# Editing a nanobody against pyridoxal 5'-phosphate synthase

Our target is pyridoxal 5'-phosphate synthase from Streptomyces.

The target sequence: MIDPSSRPQAQSQDQSQAGSRPQAEAETAPAPCPSSEFVQALRGLRVWDPQVSALPLFDPATAPAEPVPLFATWFGEVVAAGEVEPHTMSLATADAEGRPDVRTVMLHDVDARGWHFASHAGSRKGRQLAHRPYASLGFYWPLLGRAVRVRGRVTVEPAEVAHADLHARSTGALAAALVGHQSEVLSSYEELERASEAAWARAERDPDVPVPSWTAYVVEPDEVEFFQGDARRLHVRLNYRREGDGWAKALLWP

The starting nanobody, numbered sequentially along its chain: QVQLQESGGGLVQPGGSLRLSCAASGLTGRIFRMSWYRQAPGKERELVATTSGSSGSTQYADSVKGRFTISRDNAKNTVSLQMNSLKPEDTAVYYCNLIQFGMLDFGEYWGQGTQVTVSS

Predicted starting complex, target first:
């Protein structure tokens, strides 16, 4: 089940043949996994198909001293290349027992402090971040064969920042925030429709309505990695690790 | 991408009828609402008629009640506006509007508009 806090627009399909094994067939050796329809489908998929993807050269010796300028450059390039929804990212958090959790969210900004996003404080990710204020972000941009990973502490921004963030966005964004009930069980689609109609009416009537649970976060990086795929398997993993007021760059084994 | 294609506009004499149609393609979620708006020269865009998602409820501007009927074909993701007893005051560009449920928020989309001209 996809986490309801996942990105919008998203918006944008086996019978297992191997149930319980008959006893006679267990004595003749099990069929290898490669013969299953699911595994065969996986083996037919391509990554970075040259008819779709163009893998640019990236020389890490030319990379800036800090990761944010490089992220901004790469972001502009994937946008220009036509990457679908390049601003969506995986947000990884952990529960009180340290068990990982992940969902898709939208990047709202990146600046000298780090990567900004927003969500409801009462959502599952919001509760996890309140208890364990540390996260990882993952971007994957297959058209250029690029990925970015960010790790760092999460800071909650002042309520005024969250309010400004929400009210600079579309009426639909405000309506979605007003629906509420993030991460709760939905009892029926009709209930969602009725709640949505009420939320839209409220957003249209009062575009400045406060949503107190709407919360702005920044992931303040202590590690950022840039990955560039290469057709000759000379993939580049450029890692930035925070050291005091600056950054140490290193290449990592692919 | 979601795209809306309007059709059915044109020139008609007062008292005549036109049927506008709007077909949606590229949907990534369920339709929450489809509406018709219009904008006359020198005036602000105004709501003409709305139909809600699966419930089929409708709302109309007072100026068109009894003369216009909005209807929806869920199988074709099409909304239509039957316009009867047309008046010169109905002259405007008519726009289709669609709101769908999105993964994180609502998506709102507009058509290019279709001209309706009521004159003798």
């Amino acid at each position: 089940m996809i986490d309801p806090s996942s990105r919008p627009q998203a918006q944008s399909q086996d019978q297992s043949q191997a149930g319980s094994r008959p006893q006679a067939e267990a004595e003749t050796a099990p069929a290898p996994c490669p013969s299953s329809e699911f595994v065969q489908a996986l083996r037919g998929l391509r990554v970075w198909d040259p008819q779709v993807s163009a893998l640019p050269l990236f020389d890490p010796a030319t990379a800036p001293a800090e990761p944010v300028p490089l992220f901004a450059t790469w972001f502009g390039e994937v946008v220009a290349a036509g990457e679908v929804e390049p601003h969506t990212m995986s947000l990884a958090t952990a529960d009180a027992e340290g068990r990982p959790d992940v969902r898709t969210v939208m990047l709202h900004d990146v600046d000298a402090r780090g990567w900004h996003f927003a969500s409801h404080a009462g959502s599952r990710k919001g509760r996890q971040l309140a208890h364990r204020p540390y996260a990882s972000l993952g971007f994957y941009w297959p058209l250029l064969g690029r990925a970015v990973r960010v790790r760092g502490r999460v800071t909650v921004e002042p309520a005024e920042v969250a309010h400004a963030d929400l009210h600079a966005r579309s009426t639909g964004a405000l309506a979605a925030a007003l629906v509420g009930h993030q991460s709760e069980v939905l009892s029926s689609y009709e209930e969602l429709e009725r709640a949505s109609e009420a939320a839209w009416a409220r957003a249209e009537r009062d575009p400045d309505v406060p949503v107190p649970s709407w919360t702005a976060y920044v992931v303040e990086p202590d590690e950022v990695e840039f990955f560039q795929g290469d057709a000759r398997r000379l993939h580049v993993r450029l890692n930035y690790r925070r050291e005091g007021d600056g950054w140490a760059k290193a290449l990592l084994w692919p | 991408q979601v795209q809306l294609q309007e059709s059915g506009g044109g020139l008609v004499q007062p008292g005549g009828s036109l049927r506008l149609s709007c077909a949606a393609s590229g949907l990534t979620g369920r339709i929450f609402r489809m509406s018709w708006y219009r904008q006359a020269p020198g005036k602000e865009r105004e709501l003409v008629a709305t139909t809600s998602g699966s419930s089929g409820s409708t709302q109309y501007a007072d100026s068109v009640k009894g003369r216009f009927t909005i209807s929806r074909d869920n199988a074709k993701n099409t909304v239509s506006l039957q316009m009867n007893s047309l008046k010169p005051e109905d002259t405007a560009v008519y726009y289709c509007n669609l709101i769908q449920f999105g993964m994180l928020d609502f998506g709102e989309y507009w058509g290019q508009g279709t001209q309706v001209t009521v004159s003798s």

Every structure and binding effect here is computed rather than measured.

## 1. F32M/S52N/F106I

We begin with the binder's F32 in CDR1, which touches target S196, E197 and W200, and S52 in CDR2, which hydrogen-bonds to E197. In CDR3, F106 lies against the target's helical G172, A175, A176, S196 and W200.

If I had to sum up the prediction, it'd be much worse. No reliable pose emerges. Isoleucine may cover that surface less well than a flat ring, but any of these edits could be responsible.

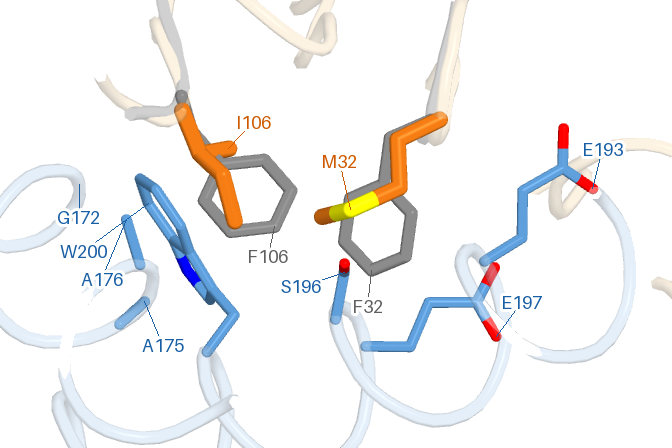
F106I and F32M near target G172, A176, S196 and W200, with old side chains gray, new ones orange and target residues blue. In every panel, a dashed line is a polar contact in that particular model; a bond that most other predictions lack is treated as absent in the text.

## 2. R30S/Y109S

The binder's R30, in CDR1, forms a salt bridge with target E193 and touches Y189. Its Y109 has no lasting contact.

Predicted outcome: the pair destabilizes the complex, and the pose becomes uncertain. Serine cannot make a salt bridge, a plausible cost, though Y109 might also support CDR3.

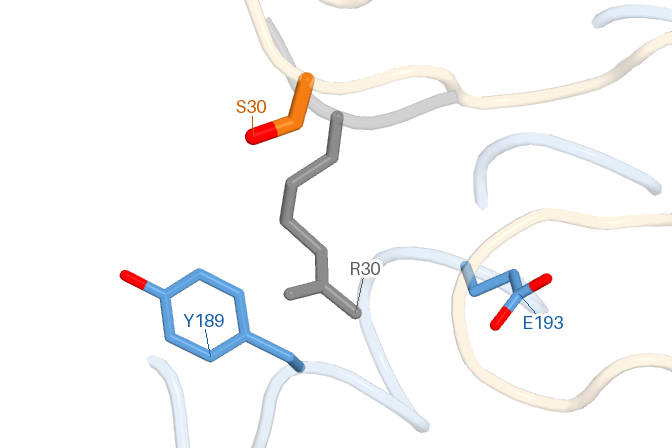
R30S with target Y189 and E193.

## 3. T28H/E108F

Neither the binder's T28, in CDR1, nor its E108, in CDR3, touches the target consistently.

The model's output is severely impaired binding, with no dependable placement. The contacts don't explain this one.

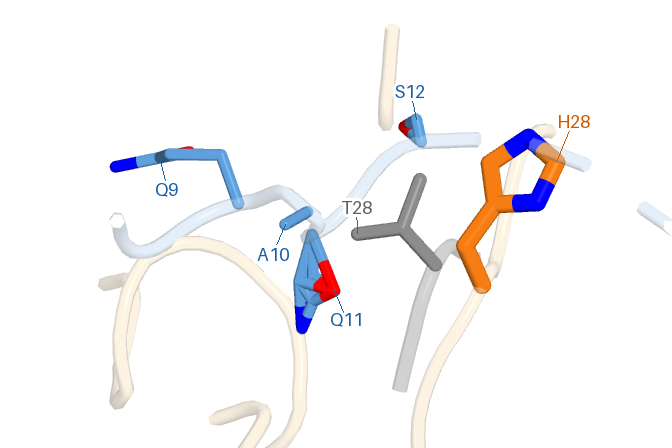
T28H laid onto the earlier pose, with target Q9, A10, Q11 and S12.

## 4. F32L/L104F

We return to the binder's F32, against target S196, E197 and W200. Its L104, in CDR3, touches V105 and M106 on a target strand.

In a word, the prediction is better. L32 keeps S196 and E197 but leaves W200, while F104 adds target T88 and T104. The pose shifts: the binder's F106 gains target V179 and a backbone-to-backbone hydrogen bond with G172, and its E108 meets W200. The larger ring at 104 probably covers the strands more fully, although either edit could drive the shift. We carry both forward as the running best.

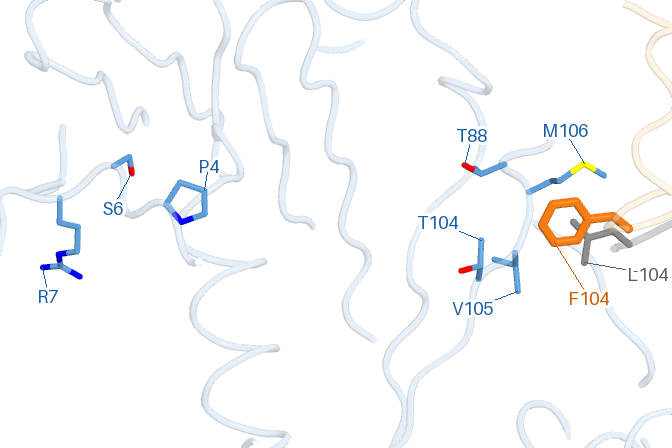
L104F with target T88, T104, V105 and M106.

## 5. L32R/R33E/S54Y

Now the binder's L32 touches target S196 and E197, R33 forms a salt bridge with E204, and S54 rests against E193.

Computed outcome: the complex is strongly destabilized, with no convincing pose. I suspect the charge reversal at 33, which would set one acid against another, but the bulkier residues at 32 and 54 could also crowd the helix.

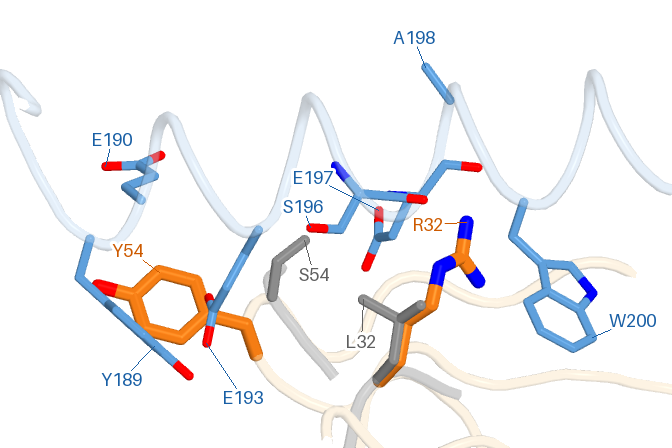
S54Y and L32R laid onto the earlier pose, with target E193, S196, E197 and W200.

## 6. F101I/F106V

Here we change two CDR3 rings. The binder's F101 contacts target L192, E193 and S196, and F106 stretches from G172 and V179 across to W200.

My summary of this prediction: far worse. The model cannot settle on a pose. Smaller, branched side chains would probably leave gaps against the helices, though we can't separate their effects.

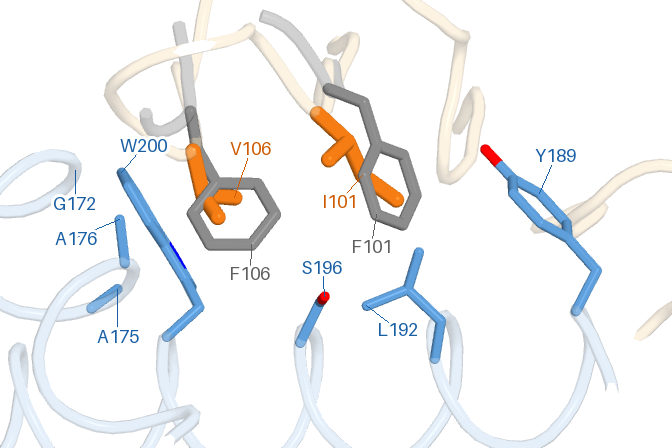
F106V and F101I with target G172, A176, L192, S196 and W200.

## 7. M103Y/E108Y

The binder's M103 only grazes target E85. Its E108 leans on W200, close to the like charge of E204.

Predicted outcome: a large loss of stability, leaving the pose unresolved. Removing a possible repulsion is evidently not enough. The added rings may fit poorly, but the contacts offer no clear answer.

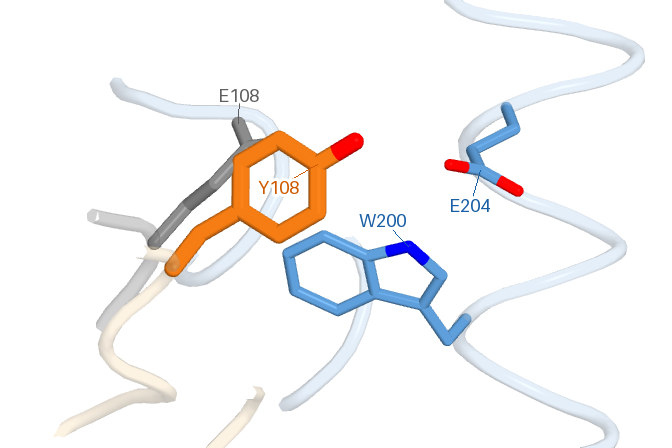
E108Y with target W200 and E204.

## 8. I99V/F104L/D105E

Within CDR3, I99 touches target W200, F104 covers the target strands, and D105 sits against target G172 and A173.

The model reports impaired binding. V99 still reaches W200, now joined by the binder's R33, and E105 keeps A173 while forming a salt bridge with target R169. But L104 loses target T88 and T104. That lost coverage may outweigh the new bridge, although the smaller valine could contribute.

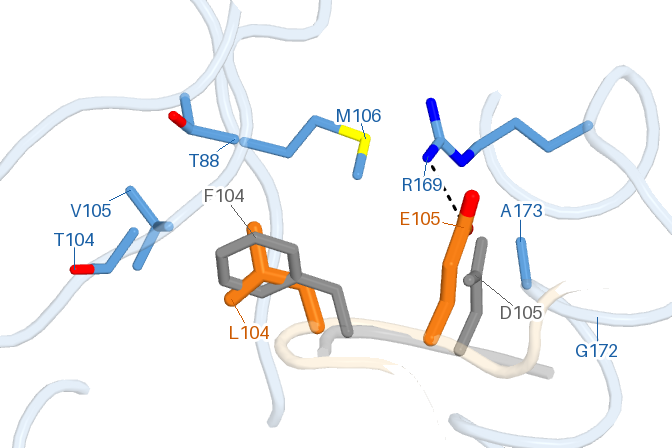
F104L and D105E with target T88, T104, R169 and A173.

## 9. R30S/R33A/S54N

The binder's R30 and R33 pair with target E193 and E204, respectively, and its S54 also touches E193.

Summed up, the prediction is much worse, with no trustworthy pose. Both salt-bridging side chains are gone, so this acidic helix likely needs positive partners. The effect of N54 is unknown.

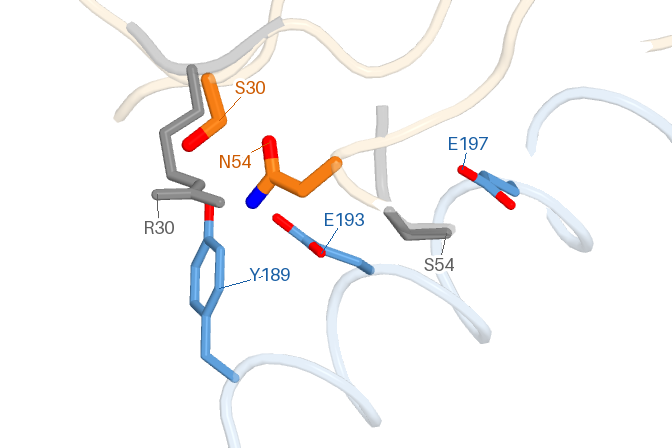
S54N and R30S laid onto the earlier pose, with target Y189, E193 and E197.

## 10. F101T/D105H/F106M

Back in CDR3, F101 meets target L192, E193 and S196, D105 meets G172 and A173, and F106 spans the helices.

Modelled outcome: a less stable complex. T101 makes no sustained contact, and H105 touches target M106 and A173. The binder's new methionine keeps the backbone bond to G172 but loses A176 and V179, while its R30 and L32 gain packing against E193. My reading is that threonine and methionine fill less of the surface than the rings do.

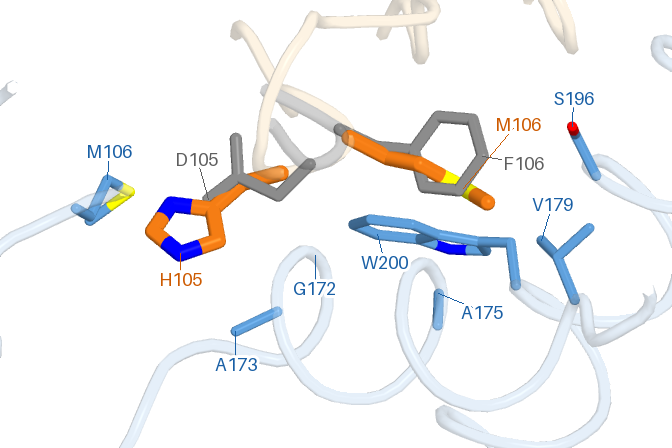
F106M and D105H with target M106, G172, A173, V179 and W200.

## 11. R30K/F101T/F106N

The binder's R30 bridges to target E193, while F101 and F106 both lie against the helix bearing S196.

The model predicts badly impaired binding and cannot place the nanobody with confidence. Lysine preserves the charge, so I'd look first at the small polar residues replacing the rings, without clearing R30K.

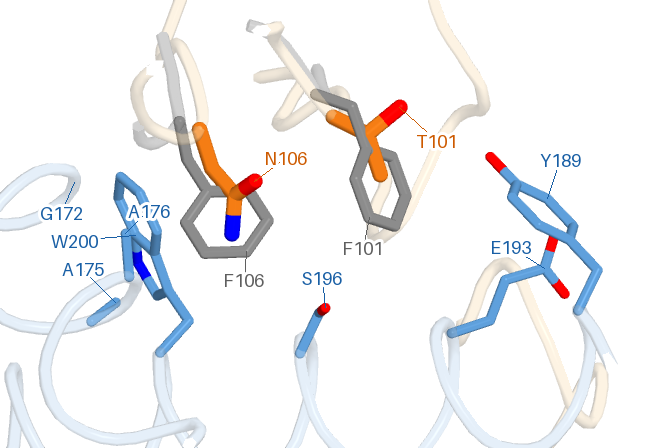
F106N and F101T with target G172, A176, E193, S196 and W200.

## 12. R33W/E108N

The binder's R33 pairs with target E204, and E108 sits near that same acid, touching W200.

My verdict on this prediction is far worse, and the pose is again uncertain. Tryptophan cannot replace the salt bridge, a likely cost, though E108N may matter too.

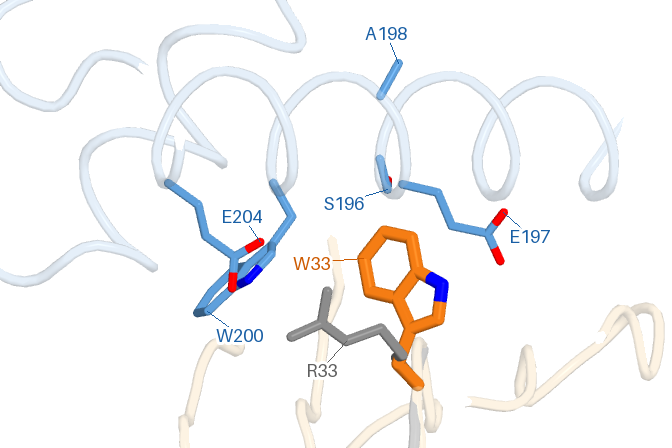
R33W laid onto the earlier pose, with target E197, W200 and E204.

## 13. F101Y/D105E/G107P

In CDR3, F101 touches target L192, E193 and S196, and D105 touches G172 and A173. G107 has no regular target partner.

Predicted outcome: these edits greatly stabilize the complex, and all three enter the running best. Y101 keeps E193 and S196. E105 keeps A173 and hydrogen-bonds to S170 in a target loop, presumably through its longer reach. P107 makes no lasting contact but may stiffen CDR3. No single edit gets the credit, and remember that D105E also appears in step 8, which loses ground.

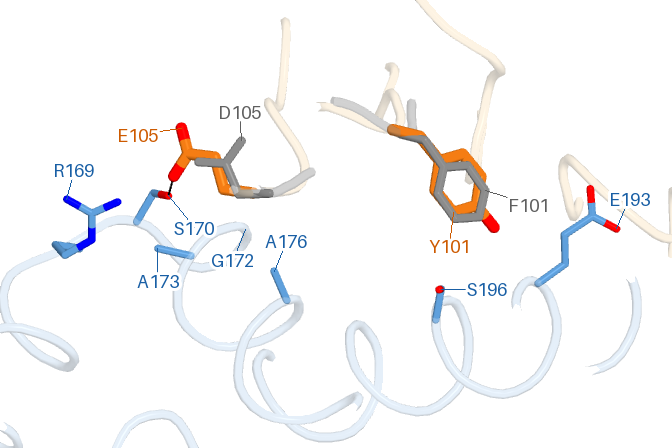
D105E and F101Y with target S170, A173, E193 and S196.

## 14. L32Y/F104M/E108Y

In the running best, L32 touches target S196, E197 and W200, F104 covers the target strands, and E108 rests on W200.

The model's output is sharply impaired binding, without a credible pose. Losing the ring at 104 could reduce coverage, as in step 8, but either tyrosine may share the blame.

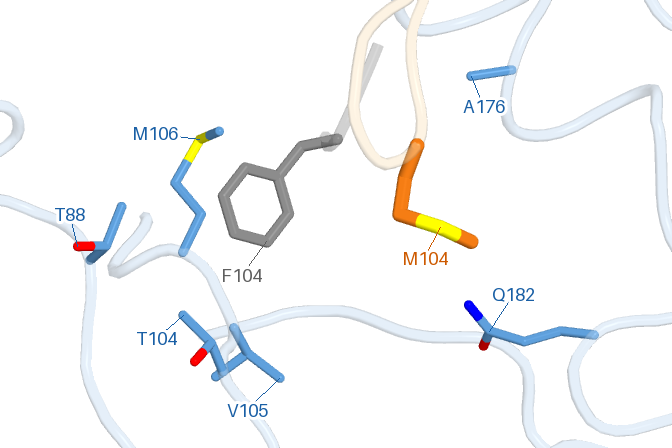
F104M laid onto the earlier pose, with target T88, T104, V105 and M106.

## What the target wants

The best design overall comes from step 13 and carries F32L/F101Y/L104F/D105E/G107P. Its predicted binding is far better than the start's, with a confidently modelled interface.

Its sequence: QVQLQESGGGLVQPGGSLRLSCAASGLTGRILRMSWYRQAPGKERELVATTSGSSGSTQYADSVKGRFTISRDNAKNTVSLQMNSLKPEDTAVYYCNLIQYGMFEFPEYWGQGTQVTVSS

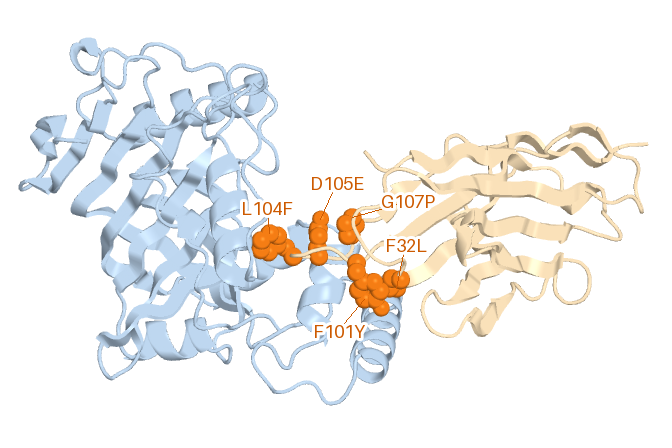
The final complex, with the target pale blue, the binder pale orange and side chains that differ from the start as orange spheres.

The predictions favor aromatic rings in CDR3: F104 over the target strands, Y101 against target E193 and S196, and F106 across the helices, its backbone bonded to G172. They favor a glutamate at binder position 105, reaching target S170, together with proline at 107.

Along the target's acidic helix, they favor the binder's R30 and R33 opposite E193 and E204, and its small polar S52 and S54 hydrogen-bonding to E197. The binder's L32, I99 and E108 gather around target W200.

As for what to avoid, the predictions disfavor variants that give up those rings, replace either arginine, enlarge the serines or alter E108. Every step combines edits, so take these as patterns across variants, with no single position tested alone.